Substitutions in a minibinder against a bacterial 4Fe-4S ferredoxin-type protein

The target is a bacterial 4Fe-4S ferredoxin-type domain-containing protein.

Target sequence: MPLTNQRVDVPVIVDESKCLEKCVACIEVCPLDVLAKDPETGKAYMKYDECWFCLPCEKECPTDAITVKIPFLLR

Starting minibinder sequence: SELRRRMVALKEQLRRSDNPAEVMAQMADVLIEALGREELRETLAGSVIQVDVSKYSEERRQNNIAFGRRLAAQLGGEVFVQDGVVTMILPPPQ

This is the structural model for those sequences.
Amino acid sequence: MPLTNQRVDVPVIVDESKCLEKCVACIEVCPLDVLAKDPETGKAYMKYDECWFCLPCEKECPTDAITVKIPFLLR
Amino acid sequence: SELRRRMVALKEQLRRSDNPAEVMAQMADVLIEALGREELRETLAGSVIQVDVSKYSEERRQNNIAFGRRLAAQLGGEVFVQDGVVTMILPPPQ
Repeated sequence: MPLTNQRVDVPVIVDESKCLEKCVACIEVCPLDVLAKDPETGKAYMKYDECWFCLPCEKECPTDAITVKIPFLLR
Repeated sequence: SELRRRMVALKEQLRRSDNPAEVMAQMADVLIEALGREELRETLAGSVIQVDVSKYSEERRQNNIAFGRRLAAQLGGEVFVQDGVVTMILPPPQ
């Protein structure tokens, strides 16, 4: 099923107002390459939903635009 | 940053490697070293993480499985694969 740019259930949330169009920090540090630049906005988005919640994308973002939603299913 | 540099280098190695599972394991090791094993264990404690790898290429599926197995080994979790879903179960806080 094709995903839209308003997917609210993805594990990695990008705040487009903070995301720098020329920055690729989160893309470079993701081991599974799940993030990409949207060619229309220049902002990062989840291209694949294969997230392991390891957090380097959040840590490396210079504008703190990235939030990783940690699953707490066993709480 | 050093983490960015190391990950870029490993991704270049992945494209040329005859053993992609080992490169994915090295990526997990680099992340654990940079982010801190105990910090990650506490952040993810008690989580069940499921990654559905059935809808992507075989290459992506094997990369996810290799990464997930190594990540679980480093964090003291368990991994199993069934019907194209990789599940990692992390132990609760002590």

All structures and binding effects described here are model predictions, and experiments might show something different.

Round 1 introduces L3I, K11R and G68N into the starting design, and computed binding goes down. In binder helix 1, Lys11 hydrogen-bonds to the target backbone at Ile27, Glu28 and Cys30 and forms a salt bridge with Asp33. Arginine keeps only Cys30 and Asp33, so it may fit this site less well. Ile3 preserves leucine's contacts, and Asn68 adds a hydrogen bond to target Trp52.

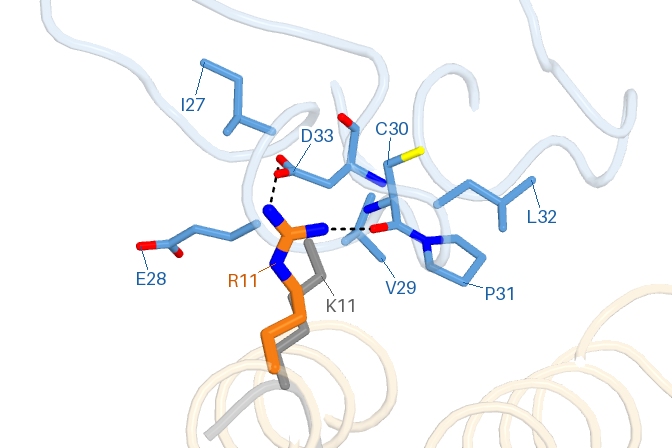
K11R beside target residues Ile27 to Asp33, with the old side chain in gray, the new one in orange and the target's residues in blue. Dashes in these pictures mark polar contacts in a single prediction; a bond that most other predictions lack is treated as absent in the text.

In round 2, R60Y and L90I leave predicted affinity about the same. Tyr60, in helix 4, retains arginine's hydrogen bond to the backbone of target Leu32 and adds packing there, perhaps offsetting the lost salt bridge to Glu50. Binder position 90 makes no lasting contact with the target.

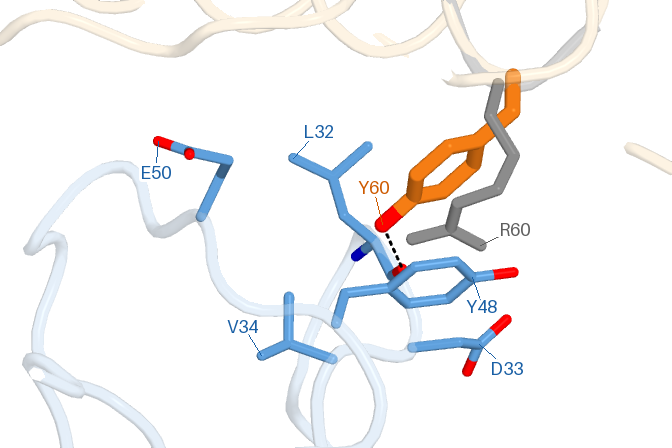
R60Y with target Leu32, Tyr48 and Glu50.

Round 3 combines L3F, L31I and R37K, with little change in computed binding. Ile31 in helix 2 covers target Pro31, Cys54 and Pro56 as leucine does. The larger Phe3 additionally reaches target Pro56, while binder position 37 stays off the interface.

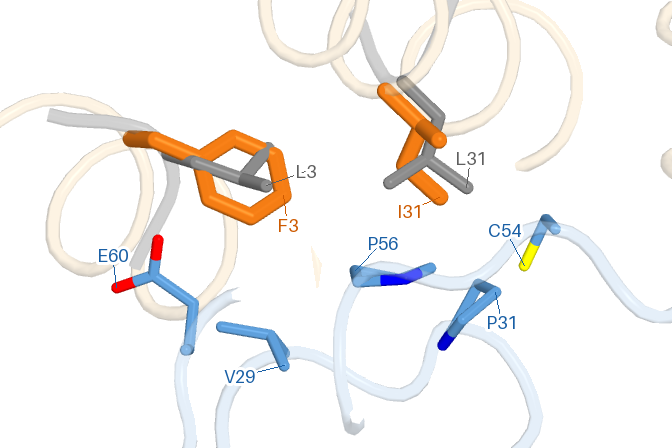
L31I and L3F near target Val29, Pro31, Cys54, Pro56 and Glu60.

The round 4 pair, L3N and R4M, is predicted to weaken binding. Polar Asn3 gives up leucine's contacts with target Val29 and Glu60. Met4 lies against target Glu28 but lacks the charge to reproduce arginine's salt bridge. Either loss could loosen helix 1.

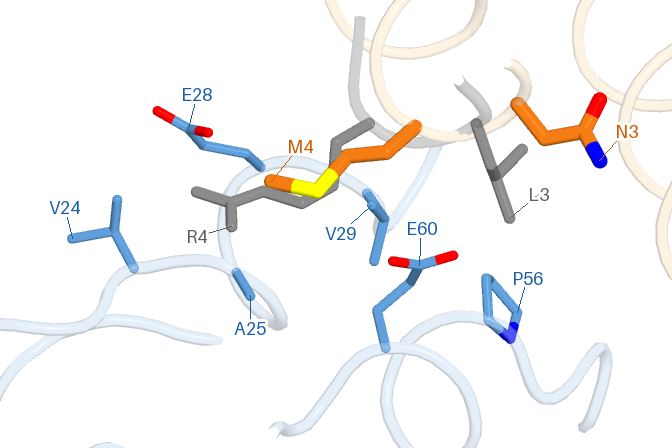
R4M and L3N with target Ala25, Glu28, Val29 and Glu60.

With V8S and L31I in round 5, predicted affinity holds steady. The small Ser8 only grazes target Glu28, where valine rests against it, and Ile31 again keeps leucine's partners. This suggests that the binder's Val8 contact contributes little.

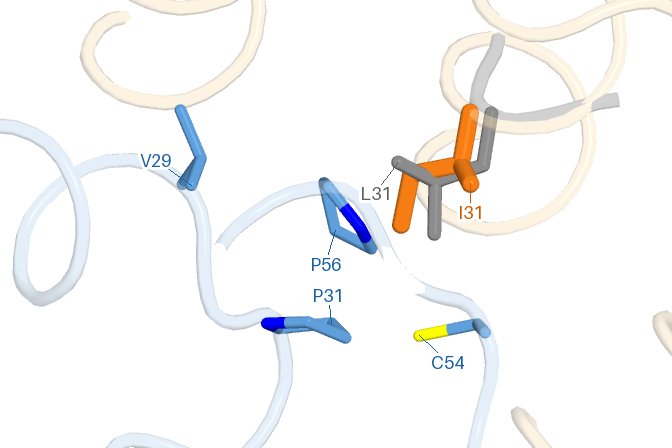
L31I among target Val29, Pro31, Cys54 and Pro56.

Round 6 tests N63A and M88L, which are expected to make little difference. The binder's Asn63 has only a marginal contact with target Leu32 to lose. In strand 3, Leu88 takes over methionine's nonpolar contact with target Trp52.

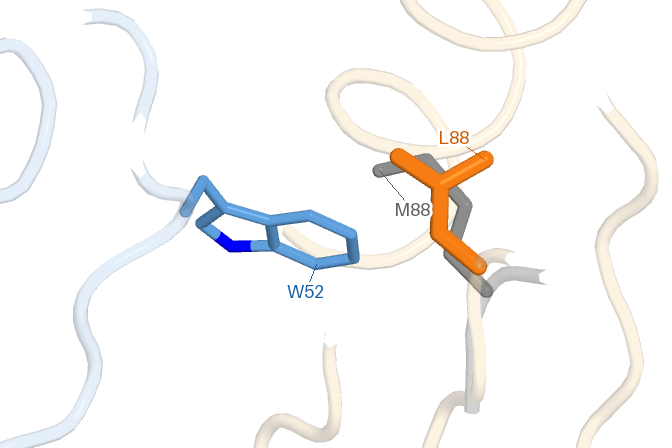
M88L beside target Trp52.

L40K and N64Y, in round 7, leave computed binding essentially unchanged. Lys40 still lies along target Cys54 and Leu55 and adds a hydrogen bond to the Cys54 backbone. Tyr64 stays against target Leu32 and Glu50 with rearranged hydrogen bonds, while binder Arg60 loses its salt bridge. Gains and losses may cancel, and the starting sequence remains the working design.

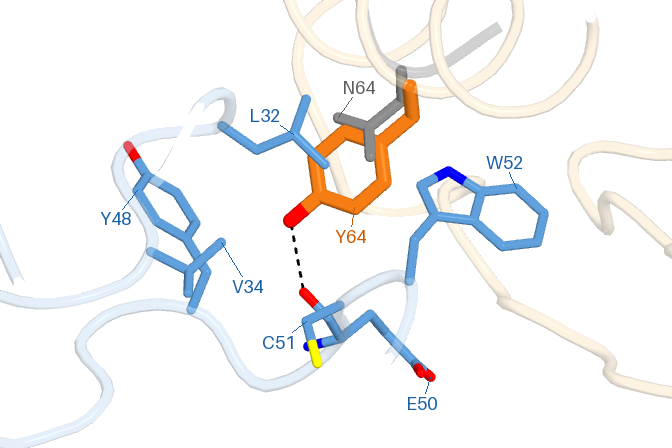
N64Y with target Leu32, Glu50 and Trp52.

Round 8 pairs R4M with I49V, and predicted affinity falls. Met4 again lacks the salt bridge to target Glu28 and here also loses contact with Val29. Val49, in strand 1, still meets target Phe53, so position 4 is the likelier cause, although it is not tested alone.

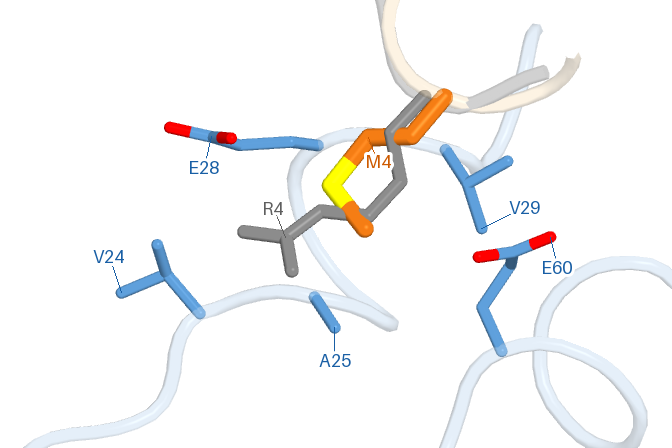
R4M near target Ala25, Glu28, Val29 and Glu60.

In round 9, R4Y and I49W are expected to hurt. Trp49 extends beyond target Phe53 to Trp52 and Pro71, but Tyr4 offers target Glu28 only uncharged contact. Every variant that replaces binder Arg4 fares worse, consistent with a need for its salt bridge.

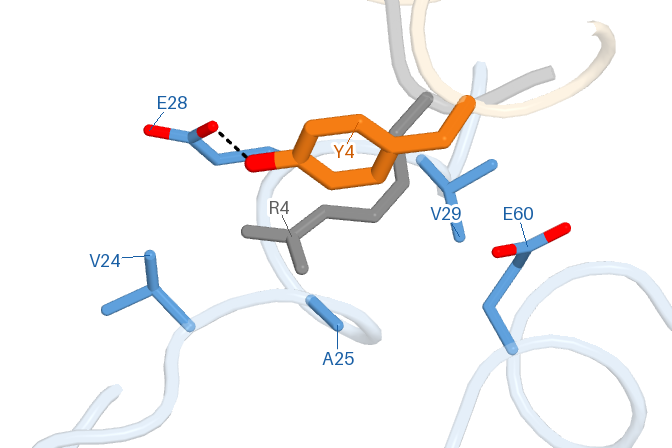
R4Y near target Ala25, Glu28, Val29 and Glu60.

Round 10 makes K55Y and L90F, and computed binding goes down. Tyrosine at loop position 55 removes a salt bridge to target Asp49 and supplies no lasting contact in return. Phe90 does not engage the target, but its bulk might disturb the binder's fold, since Val51 and Leu71 both leave target Trp52.

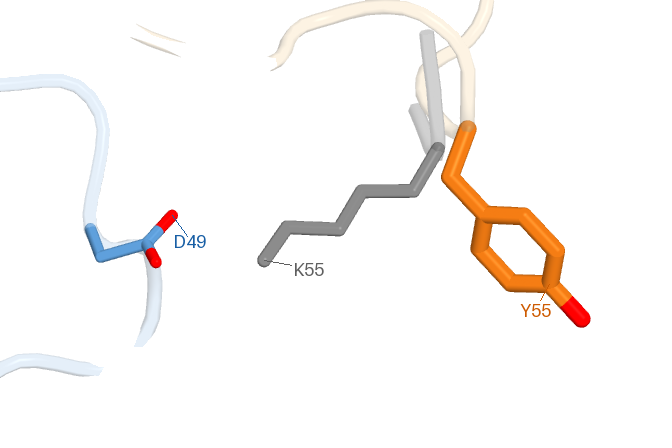
K55Y with target Asp49.

In round 11, T43R and Y56K are predicted to strengthen binding. Arg43, in helix 3, keeps threonine's contacts with target Leu55 and Ile70, and its long cationic side chain adds a salt bridge to Glu58 and a hydrogen bond to the Val68 backbone. Lys56 pairs with target Asp49 and Glu50, taking over Asp49 from binder Lys55. Both substitutions place positive charge beside acidic groups, which plausibly explains the gain, and both enter the working design.

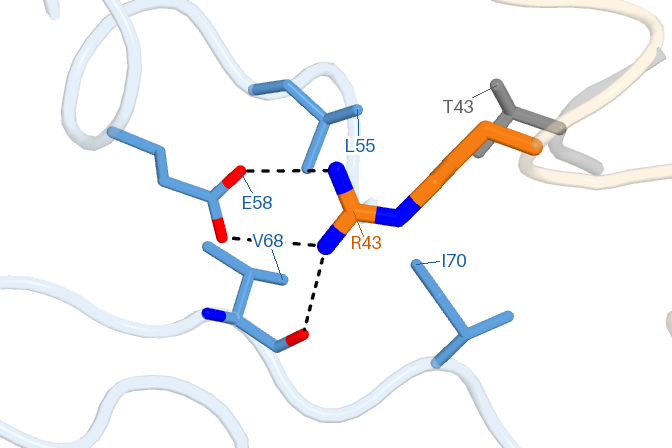
T43R with target Leu55, Glu58, Val68 and Ile70.

Round 12 adds M7E and L35K to this new working design, and predicted affinity falls. Glu7 keeps target Val29 but loses Pro31, while Lys35 keeps target Leu55 but loses Pro56 and Lys59. Charged side chains probably suit this largely nonpolar surface poorly.

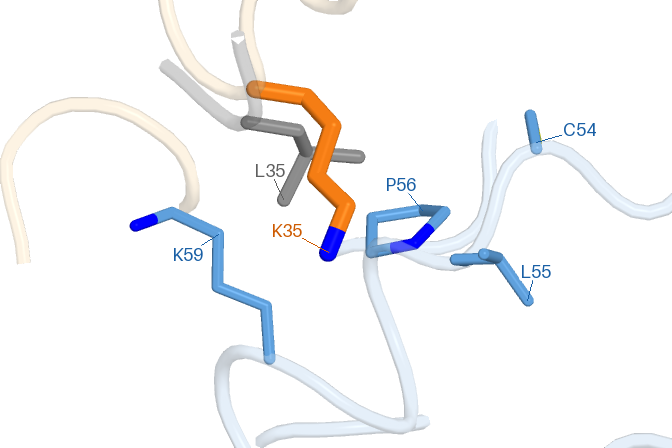
L35K near target Cys54, Leu55, Pro56 and Lys59.

L44V and K56E, the round 13 substitutions, are expected to hurt. Glu56 replaces the salt bridges to target Asp49 and Glu50 with a negative charge close to Glu50, which is likely repulsive. The shorter Val44, in helix 3, still touches target Ile70 but no longer reaches Phe53.

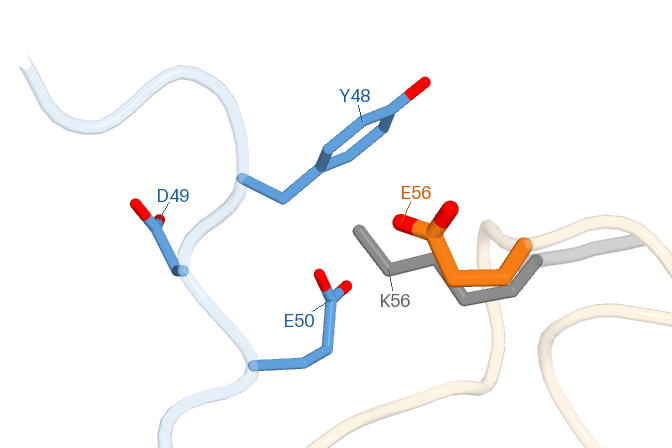
K56E beside target Tyr48, Asp49 and Glu50.

Round 14 introduces I49S and F67R, and computed binding drops sharply. In the working design, Ile49 contacts target Trp52, Phe53 and Pro71, and Phe67 in helix 4 sits against target Pro31, Leu32, Trp52 and Cys54. The variant cannot be placed reliably on the target, so its contacts are unknown. A small polar residue and a charged one presumably disrupt the hydrophobic center of the interface.

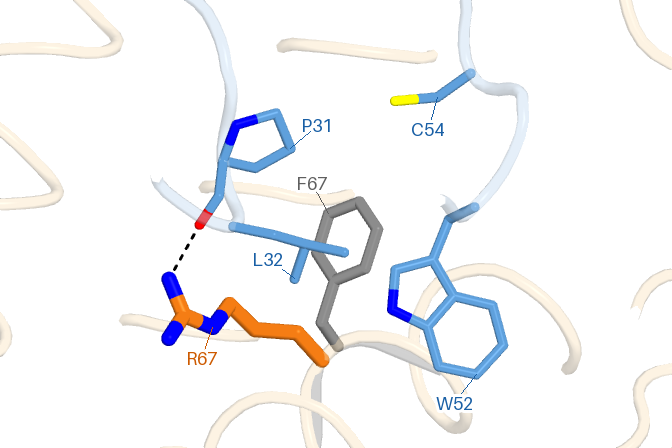
F67R with target Pro31, Leu32, Trp52 and Cys54.

With L31I and L35V in round 15, predicted affinity rises. Both helix 2 residues keep their target partners: Pro31, Cys54 and Pro56 for position 31, and Leu55, Pro56 and Lys59 for position 35. The contacts therefore do not explain the gain. L31I appears in the neutral rounds 3 and 5, which hints at a role for L35V or the combination. Both are carried forward.

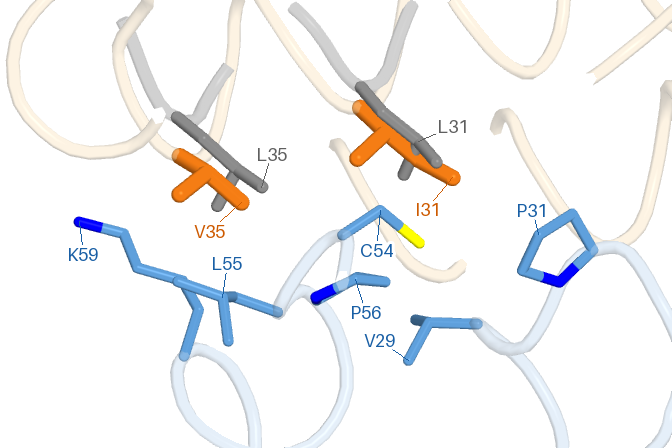
L31I and L35V with target Pro31, Cys54, Leu55, Pro56 and Lys59.

Round 16, comprising K11N and G68L, is predicted to weaken binding. The short, neutral Asn11 loses lysine's hydrogen bonds to the target backbone and its salt bridge to Asp33. Leu68 gains contact with target Trp52 as binder Leu71 loses it. As in round 1, removing Lys11 and enlarging Gly68 occur together, so either could be responsible.

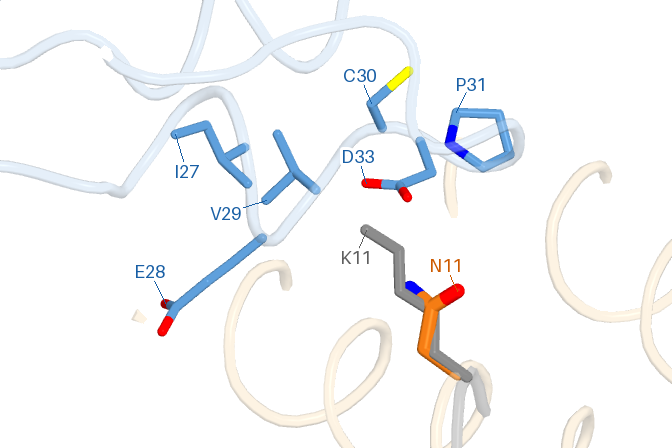
K11N near target Ile27, Glu28, Cys30 and Asp33.

In round 17, R43E and N64W make predicted affinity fall steeply. Glu43 still touches target Leu55 but loses the bonds to Glu58 and Val68, as expected of a charge reversal. The bulky Trp64 remains against target Leu32 and Glu50 but lacks asparagine's hydrogen bond to Trp52. Both changes may contribute.

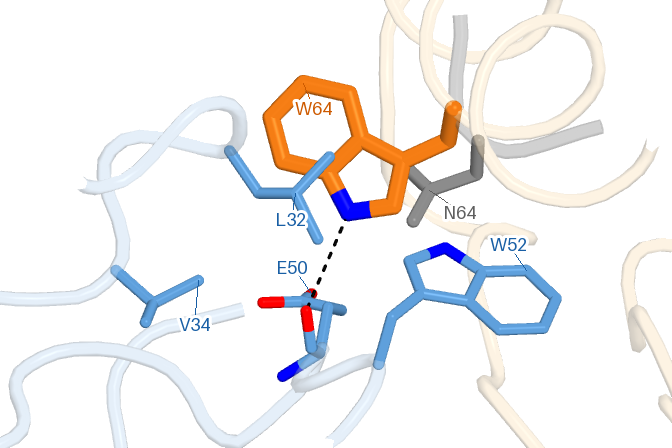
N64W with target Leu32, Val34, Glu50 and Trp52.

Round 18 combines A34M, L71M and M88L, and computed binding goes up. Whereas Ala34 in helix 2 only brushes target Lys59, methionine stretches across target Val29, Pro56 and Glu60, taking the place of binder Leu3. Binder Glu39 also gains a salt bridge to target Lys59. Met71 withdraws from target Trp52, while Leu88 maintains its contact there. Met34 is the most plausible contributor, though its effect is not isolated, and all three substitutions are kept.

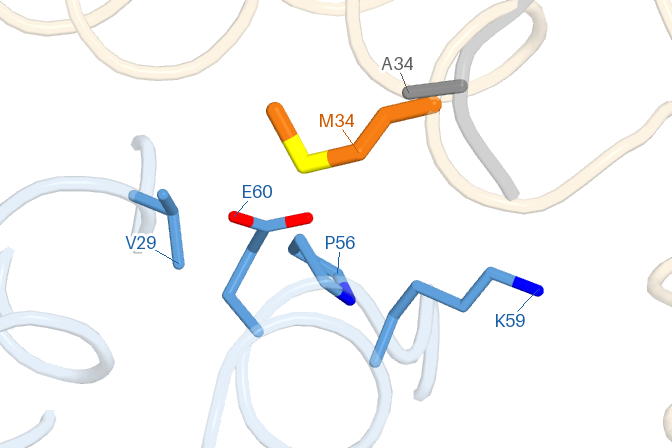
A34M with target Val29, Pro56, Lys59 and Glu60.

The best design overall carries L31I, A34M, L35V, T43R, Y56K, L71M and M88L. It is predicted to bind far better than the start, with a confidently modelled interface.

Final sequence: SELRRRMVALKEQLRRSDNPAEVMAQMADVIIEMVGREELRERLAGSVIQVDVSKKSEERRQNNIAFGRRMAAQLGGEVFVQDGVVTLILPPPQ

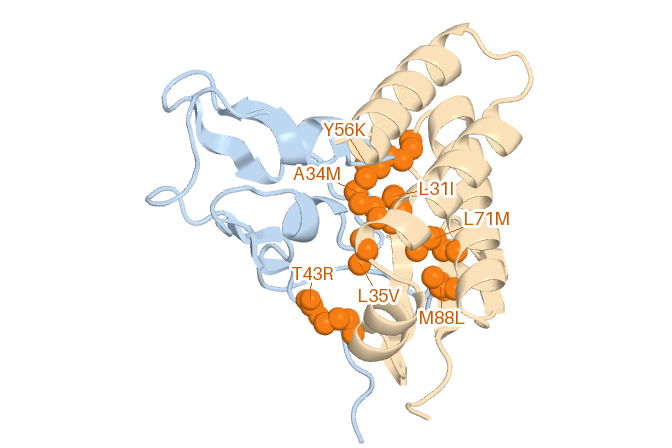
The final complex, with the target in pale blue, the binder in pale orange and the side chains that differ from the start as orange spheres.

The predictions favor a binder with a hydrophobic center and complementary charges around it, although individual roles are inferred from combined substitutions. Binder Phe67, Ile49, Leu44 and a leucine or methionine at position 88 cover the target surface around Pro31, Trp52 and Phe53. Beside them, the binder's nonpolar Met7, Ile31, Met34 and Val35 cover target Val29, Pro31, Leu55 and Pro56.

Around this center, the predictions favor positive side chains on the binder: Arg4 for target Glu28, Lys11 for target Asp33 and the nearby backbone, Arg43 for target Glu58, and Lys56 for target Asp49 and Glu50. They argue against acidic residues at binder positions 43 and 56, replacing Arg4 or Lys11, and polar or charged residues at 7, 35, 49 and 67. Tryptophan at 64 and enlargement of Gly68 also appear only in variants with weaker predicted binding.